# Fitting a nanobody to a helical patch on a nucleotidyl transferase domain

How do you grip a surface where charged, polar and greasy side chains lie side by side? Burying a leucine is favorable, but covering the glutamate next to it strips away water, a cost that a new polar partner has to repay. That is the problem posed by this mostly helical site on a polymerase nucleotidyl transferase domain-containing protein from Synechococcales.

The target sequence: MTSIPPPLVTREALRAFTQRLVEHLAPQKVILFGSQARGRARWDSDADILVVMPFEGSSFEQRLTMLQVGASSFPVDLLLCRPEAAAQRYDWGDPFIREALDHGEVLHG

The starting binder, a 114-residue nanobody: QVQLVESGGGLVQAEGSLRLSCLVSGDVPLLLNVGWYRQAPGKQREFVARILGFIITRYADSVRGRFTISKDNSKKTLYLQMGSLQPEDTAVYYCRLVYRGTYWGQGTQVTVSS

This is the structural model for those sequences.
Amino acid sequence: MTSIPPPLVTREALRAFTQRLVEHLAPQKVILFGSQARGRARWDSDADILVVMPFEGSSFEQRLTMLQVGASSFPVDLLLCRPEAAAQRYDWGDPFIREALDHGEVLHG
Amino acid sequence: QVQLVESGGGLVQAEGSLRLSCLVSGDVPLLLNVGWYRQAPGKQREFVARILGFIITRYADSVRGRFTISKDNSKKTLYLQMGSLQPEDTAVYYCRLVYRGTYWGQGTQVTVSS
């Protein structure tokens, strides 16, 4: 049987992605969650990342900006929230926000 | 040390045009979060236009269709082309960069006479 390829997402890659976001966009929080944070990722699993920051305009444009700025070499699935929305969705029991904030690995913030 | 220097301001007649420049000096690899703000006497500084990433632009409603923001990363320069200028556009115009903190230029005066 052939060996499993090395993982696409590494902690070094996550730190580099996060540092680029911090330098150019000044997010309040960057949190890894999902299978990568739980230690259940496969070699080709996406990185699920919550970013909490204020921003103007649409979430779509802001996500595109973060992907451009972060310049990841790995698949990333960004969950973007304004600070007030993150607090509200947490209070309302949003499962993705609660998983990220309660059980996620803090990369920044 | 990062510095921002605006130029291109001045006195112009209503309906005229003006082009502002902002030269960024210092160790900044790319201009990925840059914009223009303005402040009229007695008012708060207000957003005018920005570029996030390489190409994503946003404009204040009051200037949409009249102003165009652009940049040249090789020259580390941010531009604002202002057309159809009105007296209400009279203000000090500031460029802003986010890179390891927030940097502002000292501003350039734009005065639009009727």

Residues are numbered sequentially along each chain, not by an antibody scheme. All structures and binding changes here are a computational model's predictions, not experimental observations.

At the start, the nanobody's CDR1 and CDR3 loops sit around the target's His24, while CDR2 lies along the helix carrying the target's Thr65 and Gln68. Each mutant is built from, and compared with, the best design so far, called the working design.

## L52Y + I55F

Against the target, L52Y + I55F is predicted to perform far worse than the starting design. In CDR2, Leu52 rests on the target's Thr65, while Ile55 only grazes the target's Gln68. The mutant cannot be placed reliably, so its contacts are unknown. Tyrosine may be too bulky for the leucine's spot, though either mutation could be responsible.

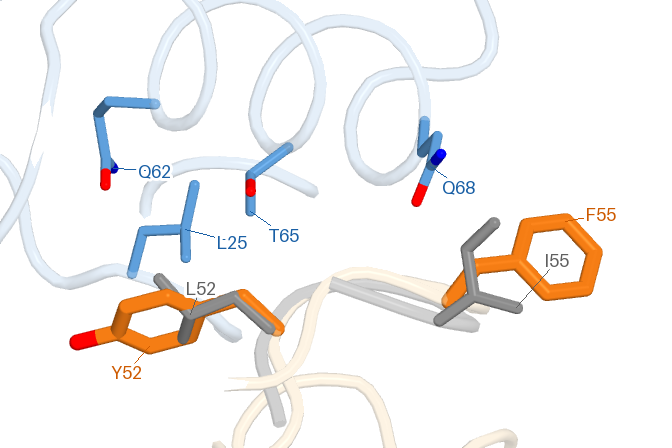
L52Y + I55F, with old side chains in gray, new ones in orange, and target residues Leu25, Gln62, Thr65 and Gln68 in blue. Each close-up shows one of several predicted models, with close polar atoms joined by dashes; only those that persist from model to model count as bonds in the text.

## F54H + R58S

F54H + R58S renders the nanobody far less potent in modelled binding. Its Phe54 makes a backbone hydrogen bond to the target's Gln68, and its Arg58 brushes the target's Glu56 and Gly57. No dependable complex emerges for the mutant. Histidine could make the same backbone bond, so the old contacts do not explain the loss.

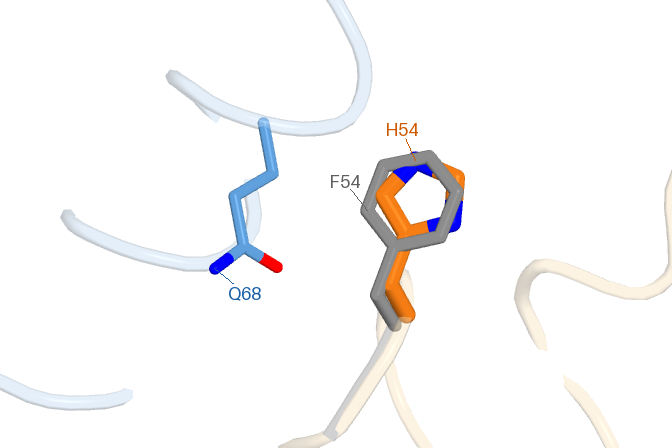
F54H beside the target's Gln68.

## G53Y + F54S

The G53Y + F54S mutations severely compromise predicted affinity. The binder's Gly53 lies just within reach of the target's Thr65, Gln68 and Val69, and the mutant has no well-defined binding position. Glycine permits close approaches and unusual backbone angles, either of which tyrosine might disrupt. Losing the neighboring Phe54 ring may also matter.

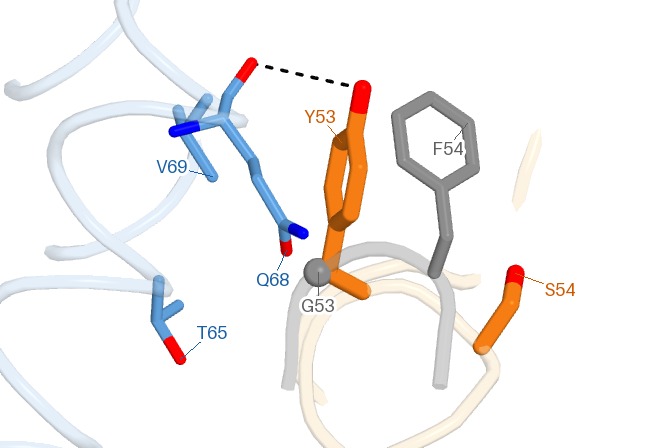
G53Y + F54S with the target's Thr65, Gln68 and Val69.

## L32G + N33V

From what the model says, L32G + N33V likely diminishes binding a great deal. In CDR1, Leu32 spans two target helices by touching His24 and Val69, and Asn33 hydrogen-bonds to the backbone of that histidine. The mutant's placement is uncertain, but glycine has no side chain to pack and valine's cannot hydrogen-bond, so both anchors are plausibly lost.

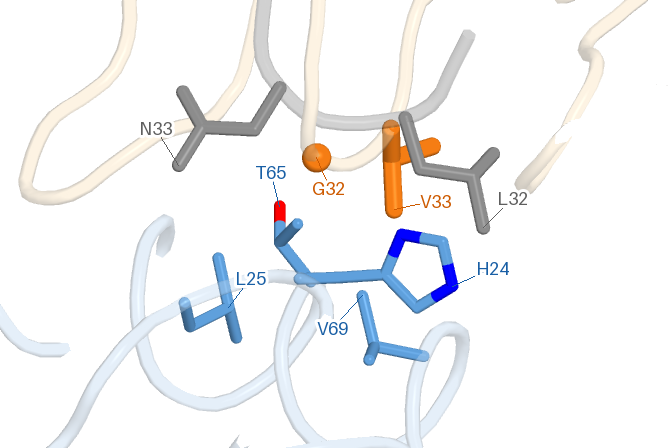
L32G + N33V with the target's His24, Leu25, Thr65 and Val69.

## P29D + V98F

Per the model, P29D + V98F probably boosts affinity for the target. In CDR3, Val98 packs against only the target's His24, whereas Phe98 also reaches its Glu23 and Ala26. Position 29 in CDR1 makes no consistent contact as either proline or aspartate. The ring's wider coverage is therefore the likelier explanation, although it is not tested alone. Both mutations enter the working design.

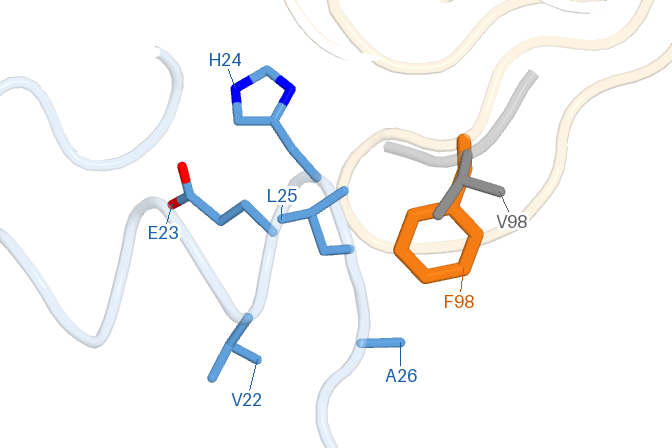
V98F beside the target stretch from Val22 to Ala26.

## L52N + I56F

Set against the new working design, L52N + I56F shows far inferior predicted binding. Beforehand, the binder's Leu52 leans on the target's Thr65, and its Ile56 on the target's Glu61. Afterward, the model finds no convincing arrangement. Asparagine is near leucine in size but polar, and may be a poor substitute for its hydrocarbon surface.

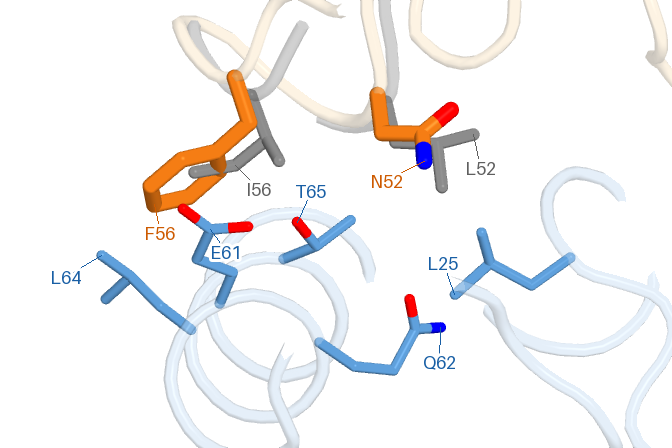
L52N + I56F with the target's Leu25, Glu61, Gln62, Leu64 and Thr65.

## L52N + F54Y

L52N + F54Y is also predicted to perform far worse than the working design. The binder's Phe54 now packs against the target's Gln68 as well as bonding to it through the backbone, and tyrosine should be capable of both. Yet the mutant again has no reliable placement, which casts suspicion on the recurring replacement of Leu52.

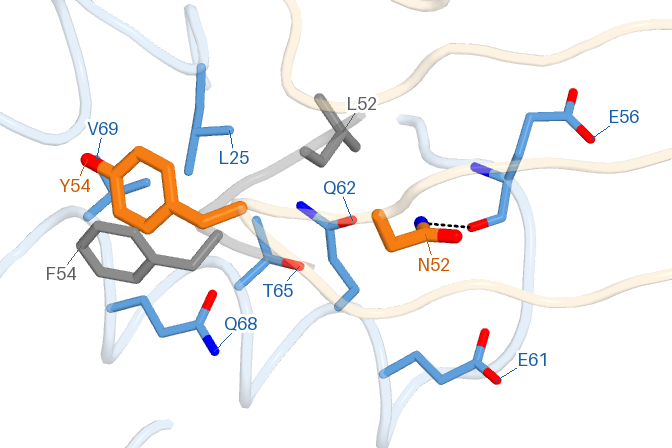
L52N + F54Y among target residues including Gln62, Thr65 and Gln68.

## F54Y + I56F

F54Y + I56F leaves the nanobody about as potent as before in computed binding. Its Tyr54 keeps the backbone bond and the packing with the target's Gln68. Its Phe56 retains contact with the target's Glu61 and adds Leu64, with no evident net benefit. The working design stays as it is, but tolerance of this pair points to L52N as the trouble in the previous two mutants.

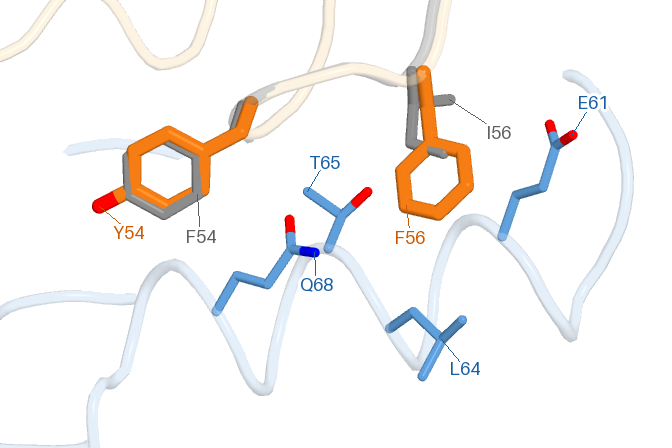
F54Y + I56F with the target's Glu61, Leu64, Thr65 and Gln68.

## F54Y + I55Y

The F54Y + I55Y mutations boost predicted affinity. Where the binder's Ile55 hardly meets the target's Gln68, Tyr55 both lies against it and hydrogen-bonds to it. Tyrosine suits a glutamine partner because it offers a flat surface together with a polar group. The binder's Tyr54 simply preserves existing contacts, so position 55 seems the likelier source of the gain. Both mutations are carried forward.

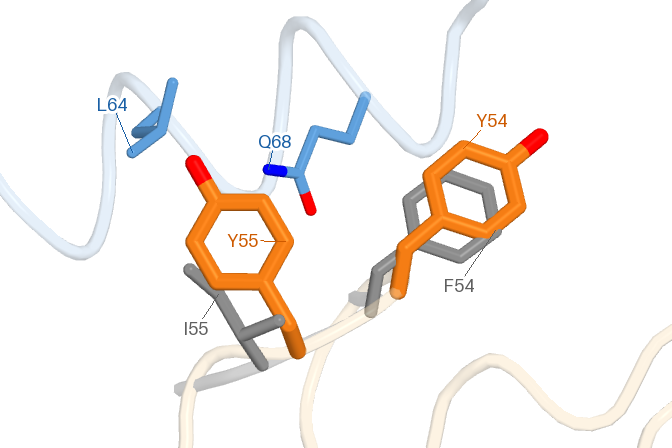
F54Y + I55Y with the target's Leu64 and Gln68.

## L30K + G53N

The model suggests that L30K + G53N sharply diminishes binding. The binder's Leu30 skims the target's Arg20 and His24, while its Gly53 sits close to the other helix. With no trustworthy structure for the mutant, two explanations remain open: lysine may be repelled by Arg20, and asparagine may not fit where glycine does.

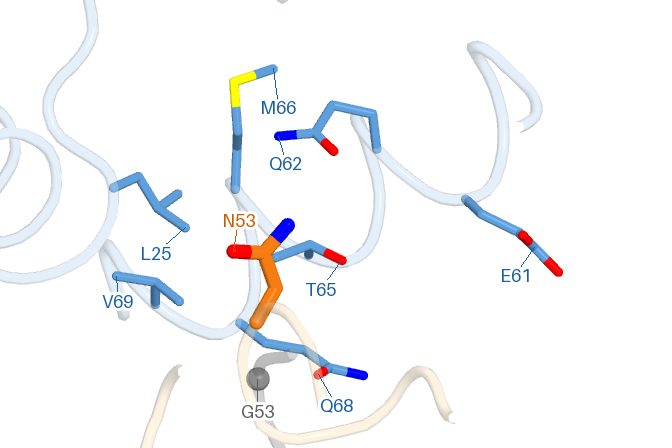
G53N, laid onto the earlier design's pose, among target residues including Thr65, Gln68 and Val69.

## L30K + G53S

Per the model, L30K + G53S probably lowers affinity by a wide margin. The same light contacts are at stake, and again the binding position is unresolved. Shrinking the binder's residue 53 from asparagine to serine brings no rescue. Even a small side chain may be too much there, or the shared Lys30 may be harmful.

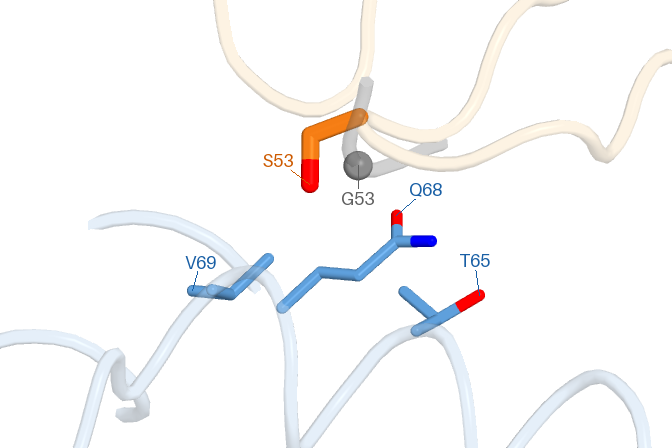
G53S, overlaid on the earlier design's pose, with the target's Thr65, Gln68 and Val69.

## Y55W + R100Y

Compared with the working design, Y55W + R100Y has inferior computed binding. The binder's Trp55 packs against the target's Leu64, giving up tyrosine's contacts with Gln68. In CDR3, Tyr100 keeps arginine's packing and backbone-to-backbone bond with the target's Glu23, but trades the salt bridge for hydrogen bonds to the target's Gln19 and Glu23. The new contacts apparently fail to repay the lost ones, and the cost could lie at either position.

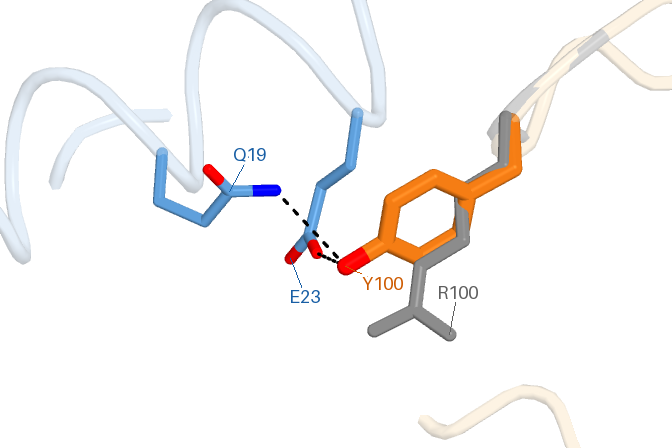
R100Y with the target's Gln19 and Glu23.

## L32S + L52Q

Against the target, L32S + L52Q is expected to perform worse than the working design. The binder's Ser32 hydrogen-bonds to the target's His24 but loses leucine's packing on His24 and Val69. Its Gln52 still rests on the target's Thr65 and adds hydrogen bonds to that residue and Gln62.

Elsewhere, the binder's Asp29 gains a salt bridge to the target's Arg20, while its Tyr55 loses the bond to Gln68 and its Ile56 comes off Thr65. Interface hydrogen bonds largely replace bonds to water, which may be why the extra polar contacts do not compensate.

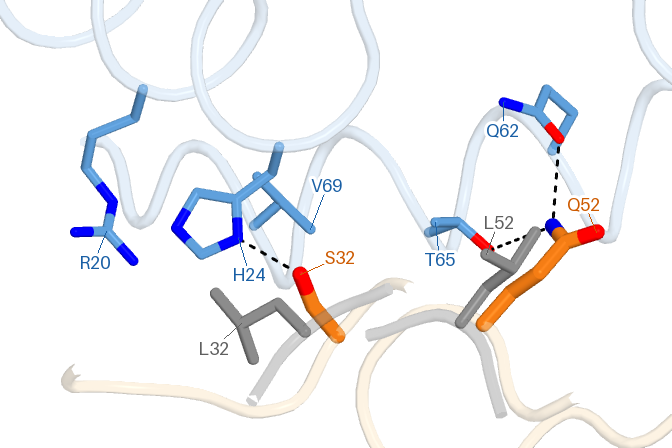
L32S + L52Q with the target's Arg20, His24, Gln62, Thr65 and Val69.

## L30Y + G53S

L30Y + G53S renders the binder far less potent, according to the prediction. Both original residues touch the target only lightly, yet the mutant cannot be positioned with confidence. This time there is no lysine to blame. Every mutant that replaces Gly53 fares badly, suggesting that CDR2 needs glycine's size or flexibility, though a second mutation is always present.

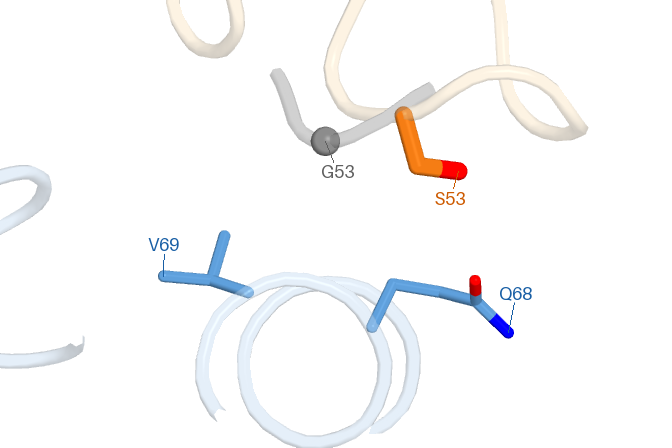
G53S with the target's Gln68 and Val69.

## L52Q + F98G

The L52Q + F98G mutations heavily compromise modelled affinity. They alter the binder's contact with the target's Thr65 and remove the ring covering the target's Glu23, His24 and Ala26, leaving no credible complex. Since Gln52 still allows a defined interface when paired with Ser32, losing Phe98 plausibly contributes much of the damage.

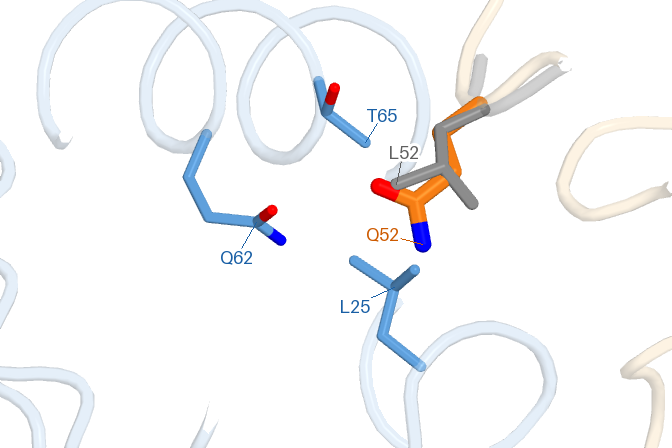
L52Q with the target's Leu25, Gln62 and Thr65.

## L30E + I56F

From what the model says, L30E + I56F likely enhances binding. The binder's Glu30 turns leucine's marginal contact with the target's Arg20 into a salt bridge. Its Phe56 packs against the target's Glu61 and Leu64, without the Thr65 contact that isoleucine makes in the working design.

The neighbors adjust too. The binder's Asp29 now pairs with Arg20 and hydrogen-bonds to the target's His24, although it also approaches the like-charged Glu23. The binder's Tyr54 loses its backbone bond to the target's Gln68. Because I56F earlier belongs to a neutral pair, the charge pairing is the more plausible source of the gain. Both mutations are kept.

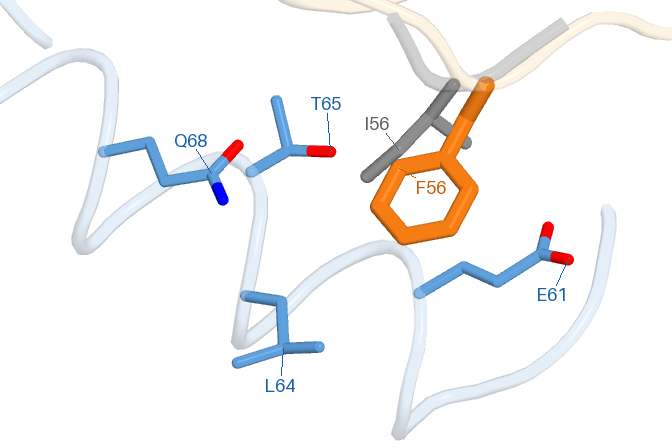
I56F with the target's Glu61, Leu64, Thr65 and Gln68.

## The final design

The best design overall carries P29D + L30E + F54Y + I55Y + I56F + V98F. It is predicted to bind far better than the starting nanobody, with moderate confidence in the modelled interface.

Its sequence: QVQLVESGGGLVQAEGSLRLSCLVSGDVDELLNVGWYRQAPGKQREFVARILGYYFTRYADSVRGRFTISKDNSKKTLYLQMGSLQPEDTAVYYCRLFYRGTYWGQGTQVTVSS

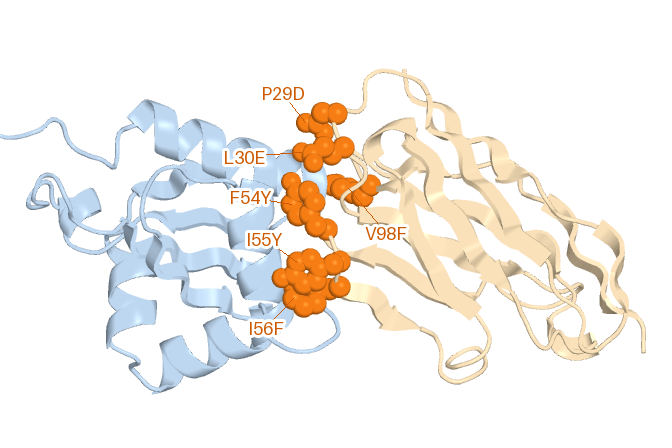
The whole final complex, with the target in pale blue, the binder in pale orange, and side chains that differ from the start as orange spheres.

## What this target wants from a binder

Around the target's Arg20, Glu23 and His24, the predictions favor complementary charges and aromatic cover. Acidic residues at binder positions 29 and 30 face Arg20, while the binder's Arg100 holds Glu23 through both side chain and backbone. Its Phe98 and Tyr99 lie over Glu23 and His24, and its Asn33 bonds to the histidine's backbone.

Along the target helix from Glu61 to Val69, they favor hydrophobic packing with a well-placed hydrogen bond. The binder's Leu32 and Leu52 meet Val69 and Thr65 respectively, and its Tyr55 engages Gln68. Binder position 54 accepts phenylalanine or tyrosine, position 56 accepts isoleucine or phenylalanine, and position 53 is best left as glycine.

The predictions argue against polar replacements for Leu32 or Leu52, any side chain at 53, removal of the ring at 54 or 98, and lysine facing the target's Arg20. They also discourage trading established packing or a salt bridge for extra hydrogen bonds. Since all the mutations come in pairs, these preferences are inferences, strongest where different pairings agree.